The target is a DUF2283 domain-containing protein from unclassified Planctomycetota: MDKTLKEIYELVSHFIKLPETKMWIDYDKEADVLYINFKRPQKATDSEMLDNGVLLRYKNDELVGITILEASKR

The starting binder is a 125-residue nanobody: QVQLVESGGGVVQTGDSLMLSCTVSGHIENIKALGWFRQTPRKQREFVAAIIVSDDDLIYGNSVKGRFTVSRDNAKNMVYLRMNSLKPEDTAVYFCAVLLSGSNPFRFLRFPDYWGQGTQVTVSS

Computed backbone of the complex, before any changes:
Amino acid sequence: MDKTLKEIYELVSHFIKLPETKMWIDYDKEADVLYINFKRPQKATDSEMLDNGVLLRYKNDELVGITILEASKR
Amino acid sequence: QVQLVESGGGVVQTGDSLMLSCTVSGHIENIKALGWFRQTPRKQREFVAAIIVSDDDLIYGNSVKGRFTVSRDNAKNMVYLRMNSLKPEDTAVYFCAVLLSGSNPFRFLRFPDYWGQGTQVTVSS
Repeated sequence: MDKTLKEIYELVSHFIKLPETKMWIDYDKEADVLYINFKRPQKATDSEMLDNGVLLRYKNDELVGITILEASKR
Repeated sequence: QVQLVESGGGVVQTGDSLMLSCTVSGHIENIKALGWFRQTPRKQREFVAAIIVSDDDLIYGNSVKGRFTVSRDNAKNMVYLRMNSLKPEDTAVYFCAVLLSGSNPFRFLRFPDYWGQGTQVTVSS
């Protein structure tokens, strides 16, 4: 089985549990930052940086994106 | 090719306000994000605040949200940090930073491309 397909198969059960049905994912391997967007364009009106290095971005109280710093350490 | 010069640091009392300034010069046509970090001797450099240029979105570290305001003046190529209600734990060297590279401006939170030399802010109790 292709390595990419095997990794995706392991994620399927988690993806379908999310309330969002569309997402765009970008991983900056050099910076170790994972970007997950639920809206495009993402016009956030408020942001919350958690103590553990997770940035939550909102538009009118709706979560529109998550940025995960040091993603490989999670 | 990009140069950042901070100013406005100093010694203040708990509860005071202070405004830091940063002049941004050089090859700056494609700034994706800019803002501020700070560092104390015992800790890693800590994210303080950023402007995401494409959205005009402002991002603040949890410890400063509600007290600090980041802004910019494009005509003067300046970025500012207004610090209100200062506390002794805000004592640090404050660094201006910019991001020009990468496909995602939130890379700024980890790997800005250019840094200033820093300006000291000391808050007495």

Residues are numbered sequentially along each chain, without an antibody numbering scheme. All structures and binding outcomes here are predictions, with no laboratory measurements behind them.

The target site lies mostly on strands. It offers a hydrophobic patch (V33, Y35, M49, L55, L69), an acidic corner (D28, E30) and a stretch from A44 to D51 with basic R57 nearby. At the start, binder F47, I59, F106 and L109 cover the patch, while binder D55 and D57 form salt bridges with target R57. Each variant is made from, and compared with, the best design so far, called the incumbent.

What does I59Y+S103V do to the starting design?

Result: The variant is predicted to bind more weakly and is set aside. In the incumbent, I59 in CDR2 rests against target L55, and S103 in CDR3 grazes target D26. The variant cannot be placed reliably on the target, so crowding by the larger tyrosine is only a guess.

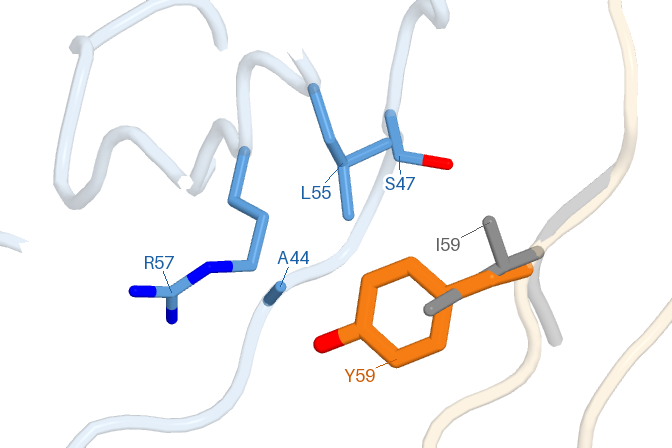
I59Y near target A44, S47, L55 and R57, with the old side chain gray, the new one orange and target residues blue. Each close-up shows one of several predicted models, with close polar atoms joined by dashes; the text follows the consensus of the predictions, so the two can differ.

How does D56G+L58R+N104V fare?

Result: It is predicted to bind more tightly and becomes the incumbent. Binder L58 only brushed target S47, whereas R58 makes backbone-to-backbone hydrogen bonds with target T45 and S47, and binder Y60 also pairs with that serine's backbone. This resembles strand pairing, which the flexible G56, just reaching target T45, may ease. Position 104 shifts from target Y35 to A31, and binder N62 and K65 lose polar contacts. No single replacement can take the credit.

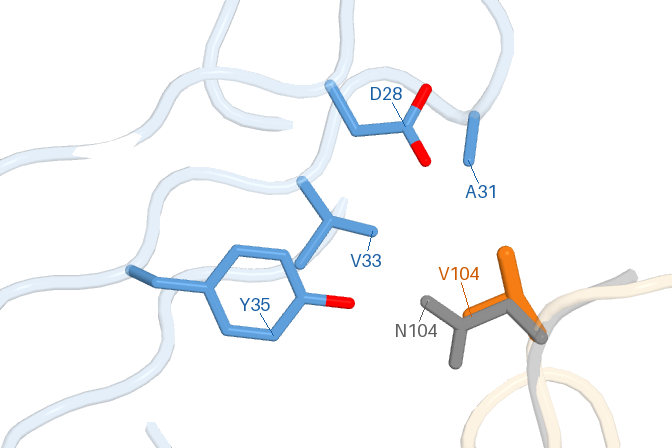
N104V with target D28, A31, V33 and Y35, the old binder overlaid on the new pose.

What follows from S103R+R107L in CDR3?

Result: Tighter binding is predicted, and both replacements are kept. Binder R107 reached the acidic corner in the starting design, but in the incumbent neither it nor S103 holds a lasting contact. The new R103 forms a salt bridge with target E30, while L107 grazes target A31. The positive charge probably now sits where it is more useful.

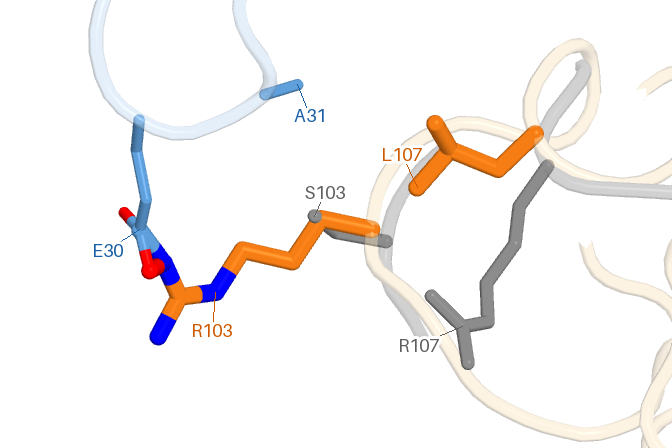
S103R+R107L beside target E30 and A31.

What happens with G56D+D57S+L109I?

Result: This variant is predicted to bind far more weakly, so the incumbent stays. Binder D57 hydrogen-bonds to target D46 and S47 and pairs with the charge of target R57. Serine merely rests against target T45, and binder D55 loses its salt bridge too. D56 finds no stable partner, while I109 preserves the packing against target M49 and L69. The broken polar network is the likeliest cause.

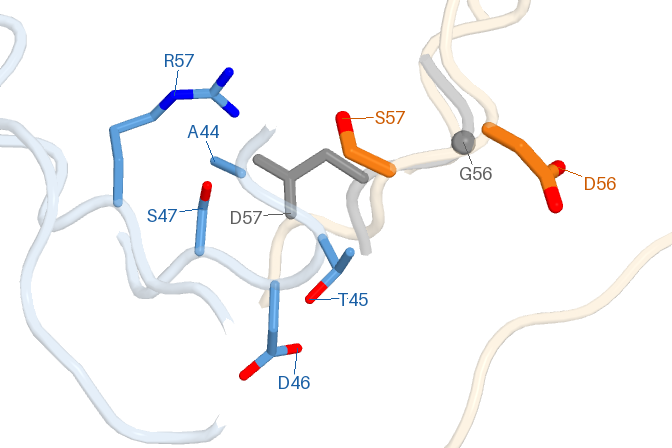
D57S+G56D with target A44, T45, D46, S47 and R57.

How does the design respond to L109M+R110L?

Result: It is predicted to bind more tightly, and the pair is carried forward. Methionine, like leucine, lies against target M49 and L69. Binder R110 had a salt bridge with target E70 but sat near the like charge of target R74, whereas L110 nestles against target L69 and E70. Nonpolar packing and relief from repulsion may outweigh the lost bridge.

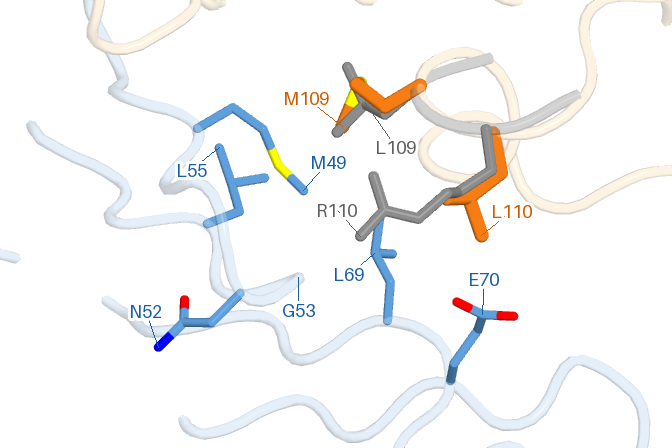
L109M+R110L among target M49, N52, G53, L55, L69 and E70.

What comes of L107H+M109L?

Result: Much weaker binding is predicted, and the incumbent stands. Binder L107 lightly contacts target A31 and V33, and M109 sits on the hydrophobic patch. The variant makes the first more polar and the second branched and shorter, but it yields no trustworthy pose to show which matters.

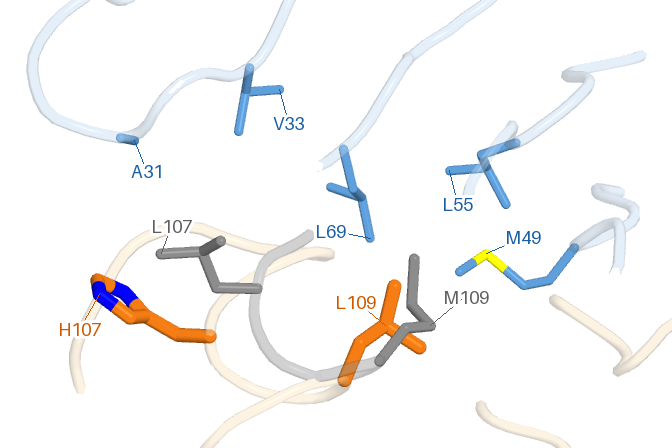
M109L+L107H with target A31, V33, M49, L55 and L69.

What is the effect of D57E+F111N?

Result: The variant is predicted to bind more tightly and takes over as incumbent. Binder E57 retains the hydrogen bond to target S47 and the salt bridge with target R57, and its longer chain adds packing against target T45 and R57. The bond to the target D46 backbone goes, as does binder D55's salt bridge, while binder R103 gains one with target D28. Position 111 has no persistent contact before or after, so glutamate is the more plausible contributor.

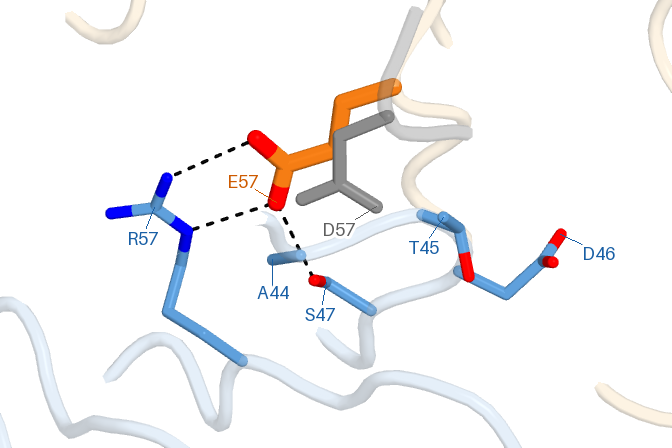
D57E beside target A44, T45, D46, S47 and R57.

Where does R58S+F106W+L110V lead?

Result: It is predicted to bind far more weakly and is dropped. All three positions are engaged in the incumbent: R58 pairs with the target backbone, F106 lies against target Y35, L55 and R57, and L110 meets target L69 and E70. Tryptophan could be too large or valine too short, but without a dependable pose the cause stays open.

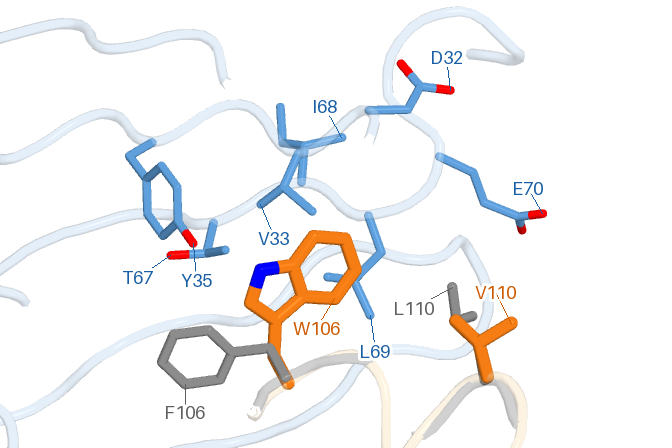
F106W+L110V overlaid on the earlier design's pose, with target D32, V33, Y35, T67, I68, L69 and E70.

What about L107W+M109W?

Result: Binding is predicted to be much weaker, and neither replacement is kept. W107 gives up leucine's light contacts, and W109 still reaches target M49 and L69 but not L55. Despite some new packing elsewhere, binder R103, F106 and L110 lose their contacts with target D28, R57 and L69, respectively. The bulky rings appear to unsettle CDR3.

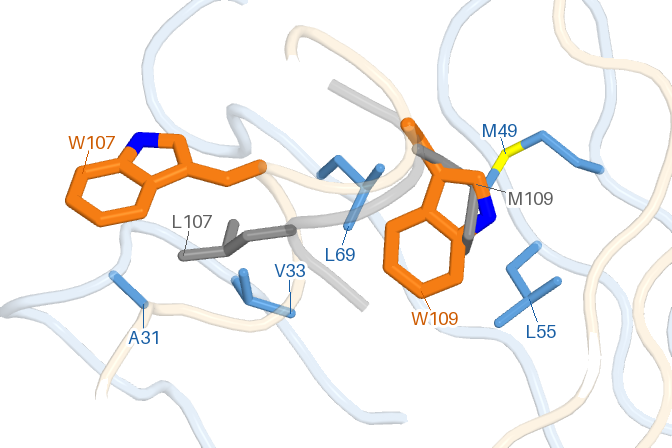
M109W+L107W with target A31, V33, M49, L55 and L69.

How does L99F+F106Y compare?

Result: Predicted binding is about the same, so the incumbent remains. Position 99 does not engage the target in either form. Y106 keeps its ring against target Y35 and L55 and hydrogen-bonds to target R57, where phenylalanine simply packed. Binder K65 also gains a salt bridge with target E48. New polar contacts need not bring a net gain, perhaps because the groups must shed water to form them.

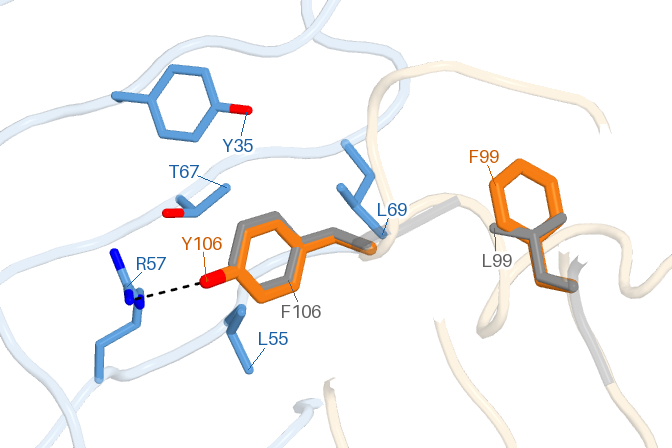
F106Y+L99F with target Y35, L55, R57, T67 and L69.

What does K32A+F106Y+M109L do?

Result: This combination is predicted to bind more weakly and is discarded. Position 32 in CDR1 has no regular target partner either way, and Y106 again hydrogen-bonds to target R57. L109 misses target L55, which M109 reaches in this incumbent, and binder R103 loses both salt bridges. Either loss could contribute.

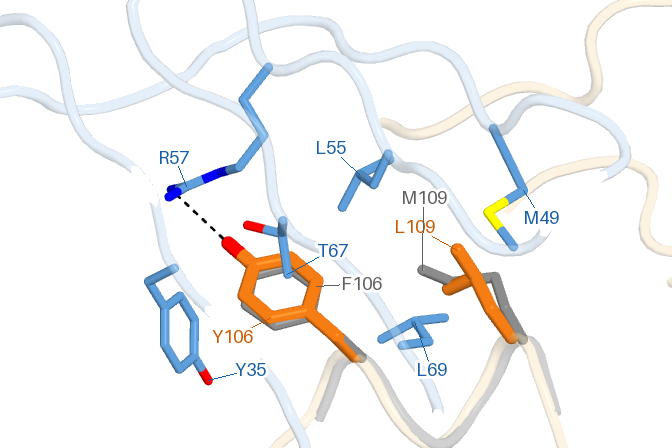
F106Y+M109L among target Y35, M49, L55, R57, T67 and L69.

How does E57D+R103L turn out?

Result: The prediction is weaker binding, leaving the incumbent in place. Aspartate keeps the links to target S47 and R57 but packs less widely, although binder D55 regains its salt bridge. L103 lies against target E30 and A31 but has no charge to offer the acidic corner. This fits a preference for the longer acid at 57, a cation at 103, or both.

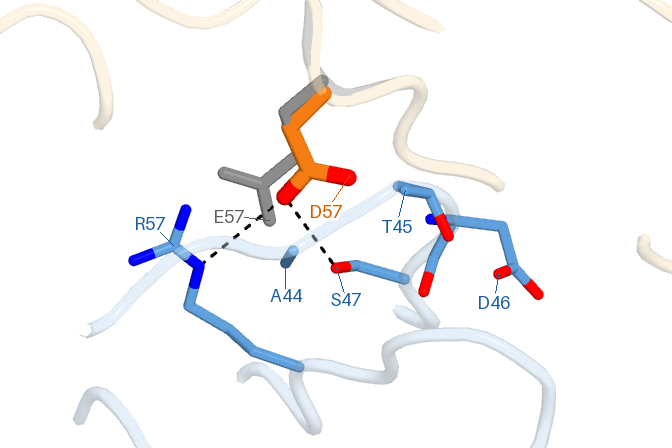
E57D beside target A44, T45, D46, S47 and R57.

What happens with S101E+F106Y+F108Y?

Result: The variant is predicted to bind more weakly and is not retained. Positions 101 and 108 make no sustained target contact before or after, and Y106 behaves as it did earlier. Binder R103 loses its bridge to target D28. An added negative charge may be unwelcome in a loop facing target acids, though no direct contact shows this.

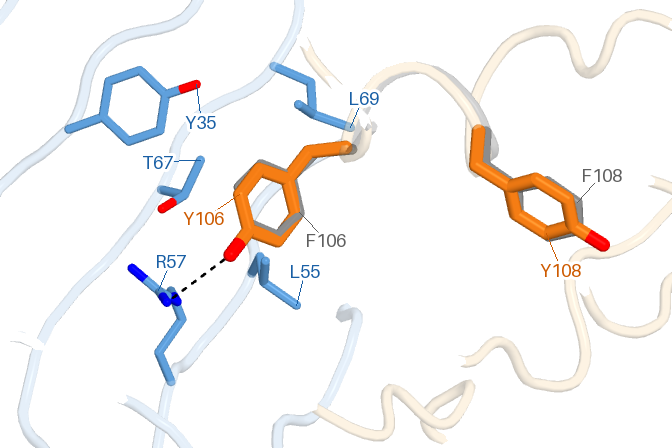
F106Y+F108Y with target Y35, L55, R57, T67 and L69.

What does E57V+V104I+L110Y bring?

Result: It is predicted to bind far more weakly, and the incumbent holds. Valine at 57 cannot pair with the charge of target R57. The other replacements enlarge side chains that already meet the target, at A31 for position 104 and at L69 and E70 for position 110. Lost charge and crowding are both plausible, but the modelled placement is too uncertain to tell.

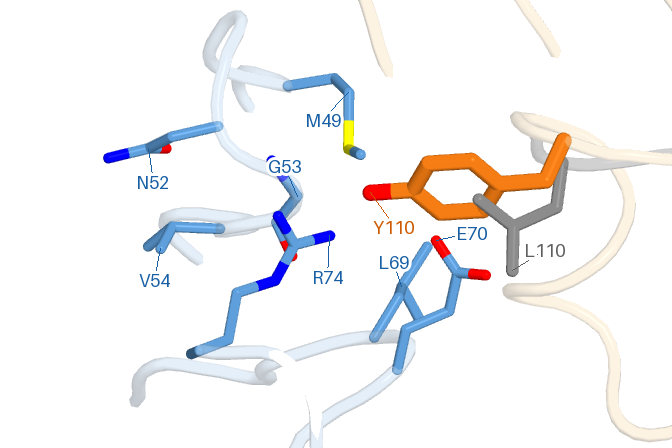
L110Y superimposed on the earlier design's pose, with target M49, N52, G53, V54, L69, E70 and R74.

How does G56N+R58E fare in CDR2?

Result: Far weaker binding is expected, so the pair is rejected. No reliable pose emerges. Binder R58 holds target T45 and S47 through its backbone, which glutamate could also do in principle. Losing glycine's flexibility or adding an acid near target D46 might interfere, but both are conjecture.

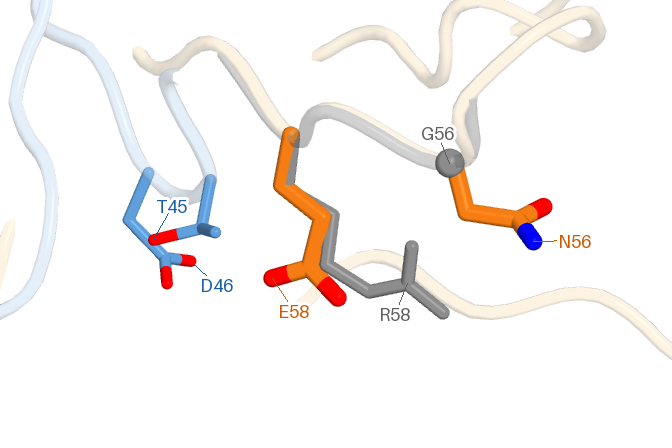
R58E+G56N overlaid on the earlier design's pose, with target T45 and D46.

What is the effect of K32A+V104N+M109L?

Result: The variant is predicted to bind about as tightly as the incumbent, which stays. As in the earlier variant with K32A+M109L, position 32 is unengaged, L109 misses target L55, and binder R103 loses both bridges. Here, however, N104 keeps the contact with target A31 and adds hydrogen bonds to target D28 and Y35, which may compensate.

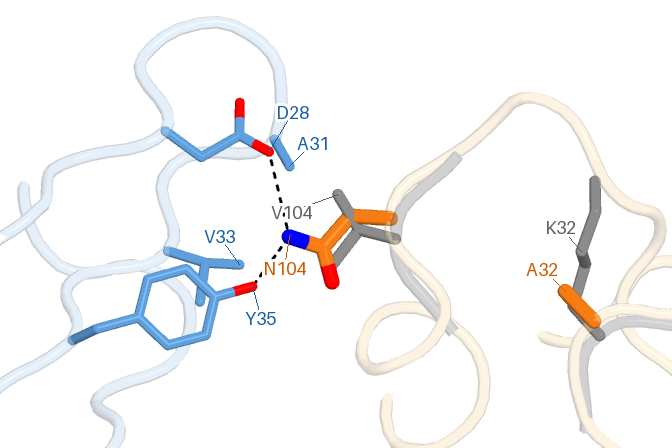
V104N+K32A with target D28, A31, V33 and Y35.

The best design overall is the incumbent carrying D56G+D57E+L58R+S103R+N104V+R107L+L109M+R110L+F111N. It is predicted to bind far more tightly than the start, and its interface is modelled with confidence.

Its sequence is: QVQLVESGGGVVQTGDSLMLSCTVSGHIENIKALGWFRQTPRKQREFVAAIIVSDGERIYGNSVKGRFTVSRDNAKNMVYLRMNSLKPEDTAVYFCAVLLSGRVPFLFMLNPDYWGQGTQVTVSS

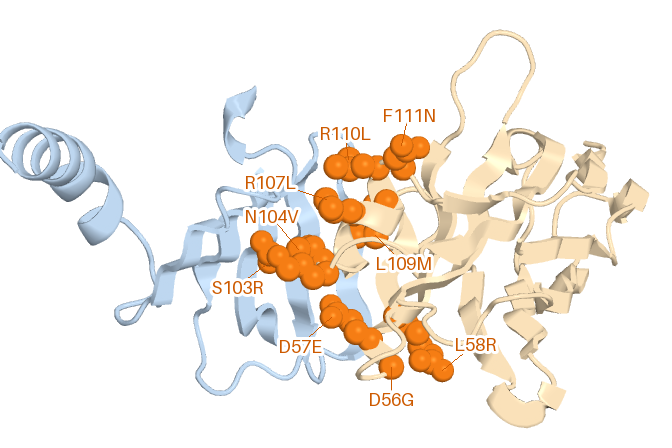
The whole final complex, with the target pale blue, the binder pale orange and side chains that differ from the start as orange spheres.

The predictions favor a binder whose backbone at R58, Y60 and N62 pairs with target T45, S47 and M49. Alongside it they favor glycine at binder position 56 and an acid at 57, probably best as glutamate, to meet target S47 and R57. Over the hydrophobic patch, they favor binder F47 and I59, phenylalanine or tyrosine at 106, and medium-sized nonpolar side chains such as M109 and L110. The target's acidic corner suits a polar partner, either arginine at binder position 103 or perhaps asparagine at 104.

Because the replacements come in groups, the warnings are tentative. The predictions argue against removing the acid at binder position 57, replacing G56 or R58, putting large aromatics at 59, 107, 109 or 110, and adding an acid at 101.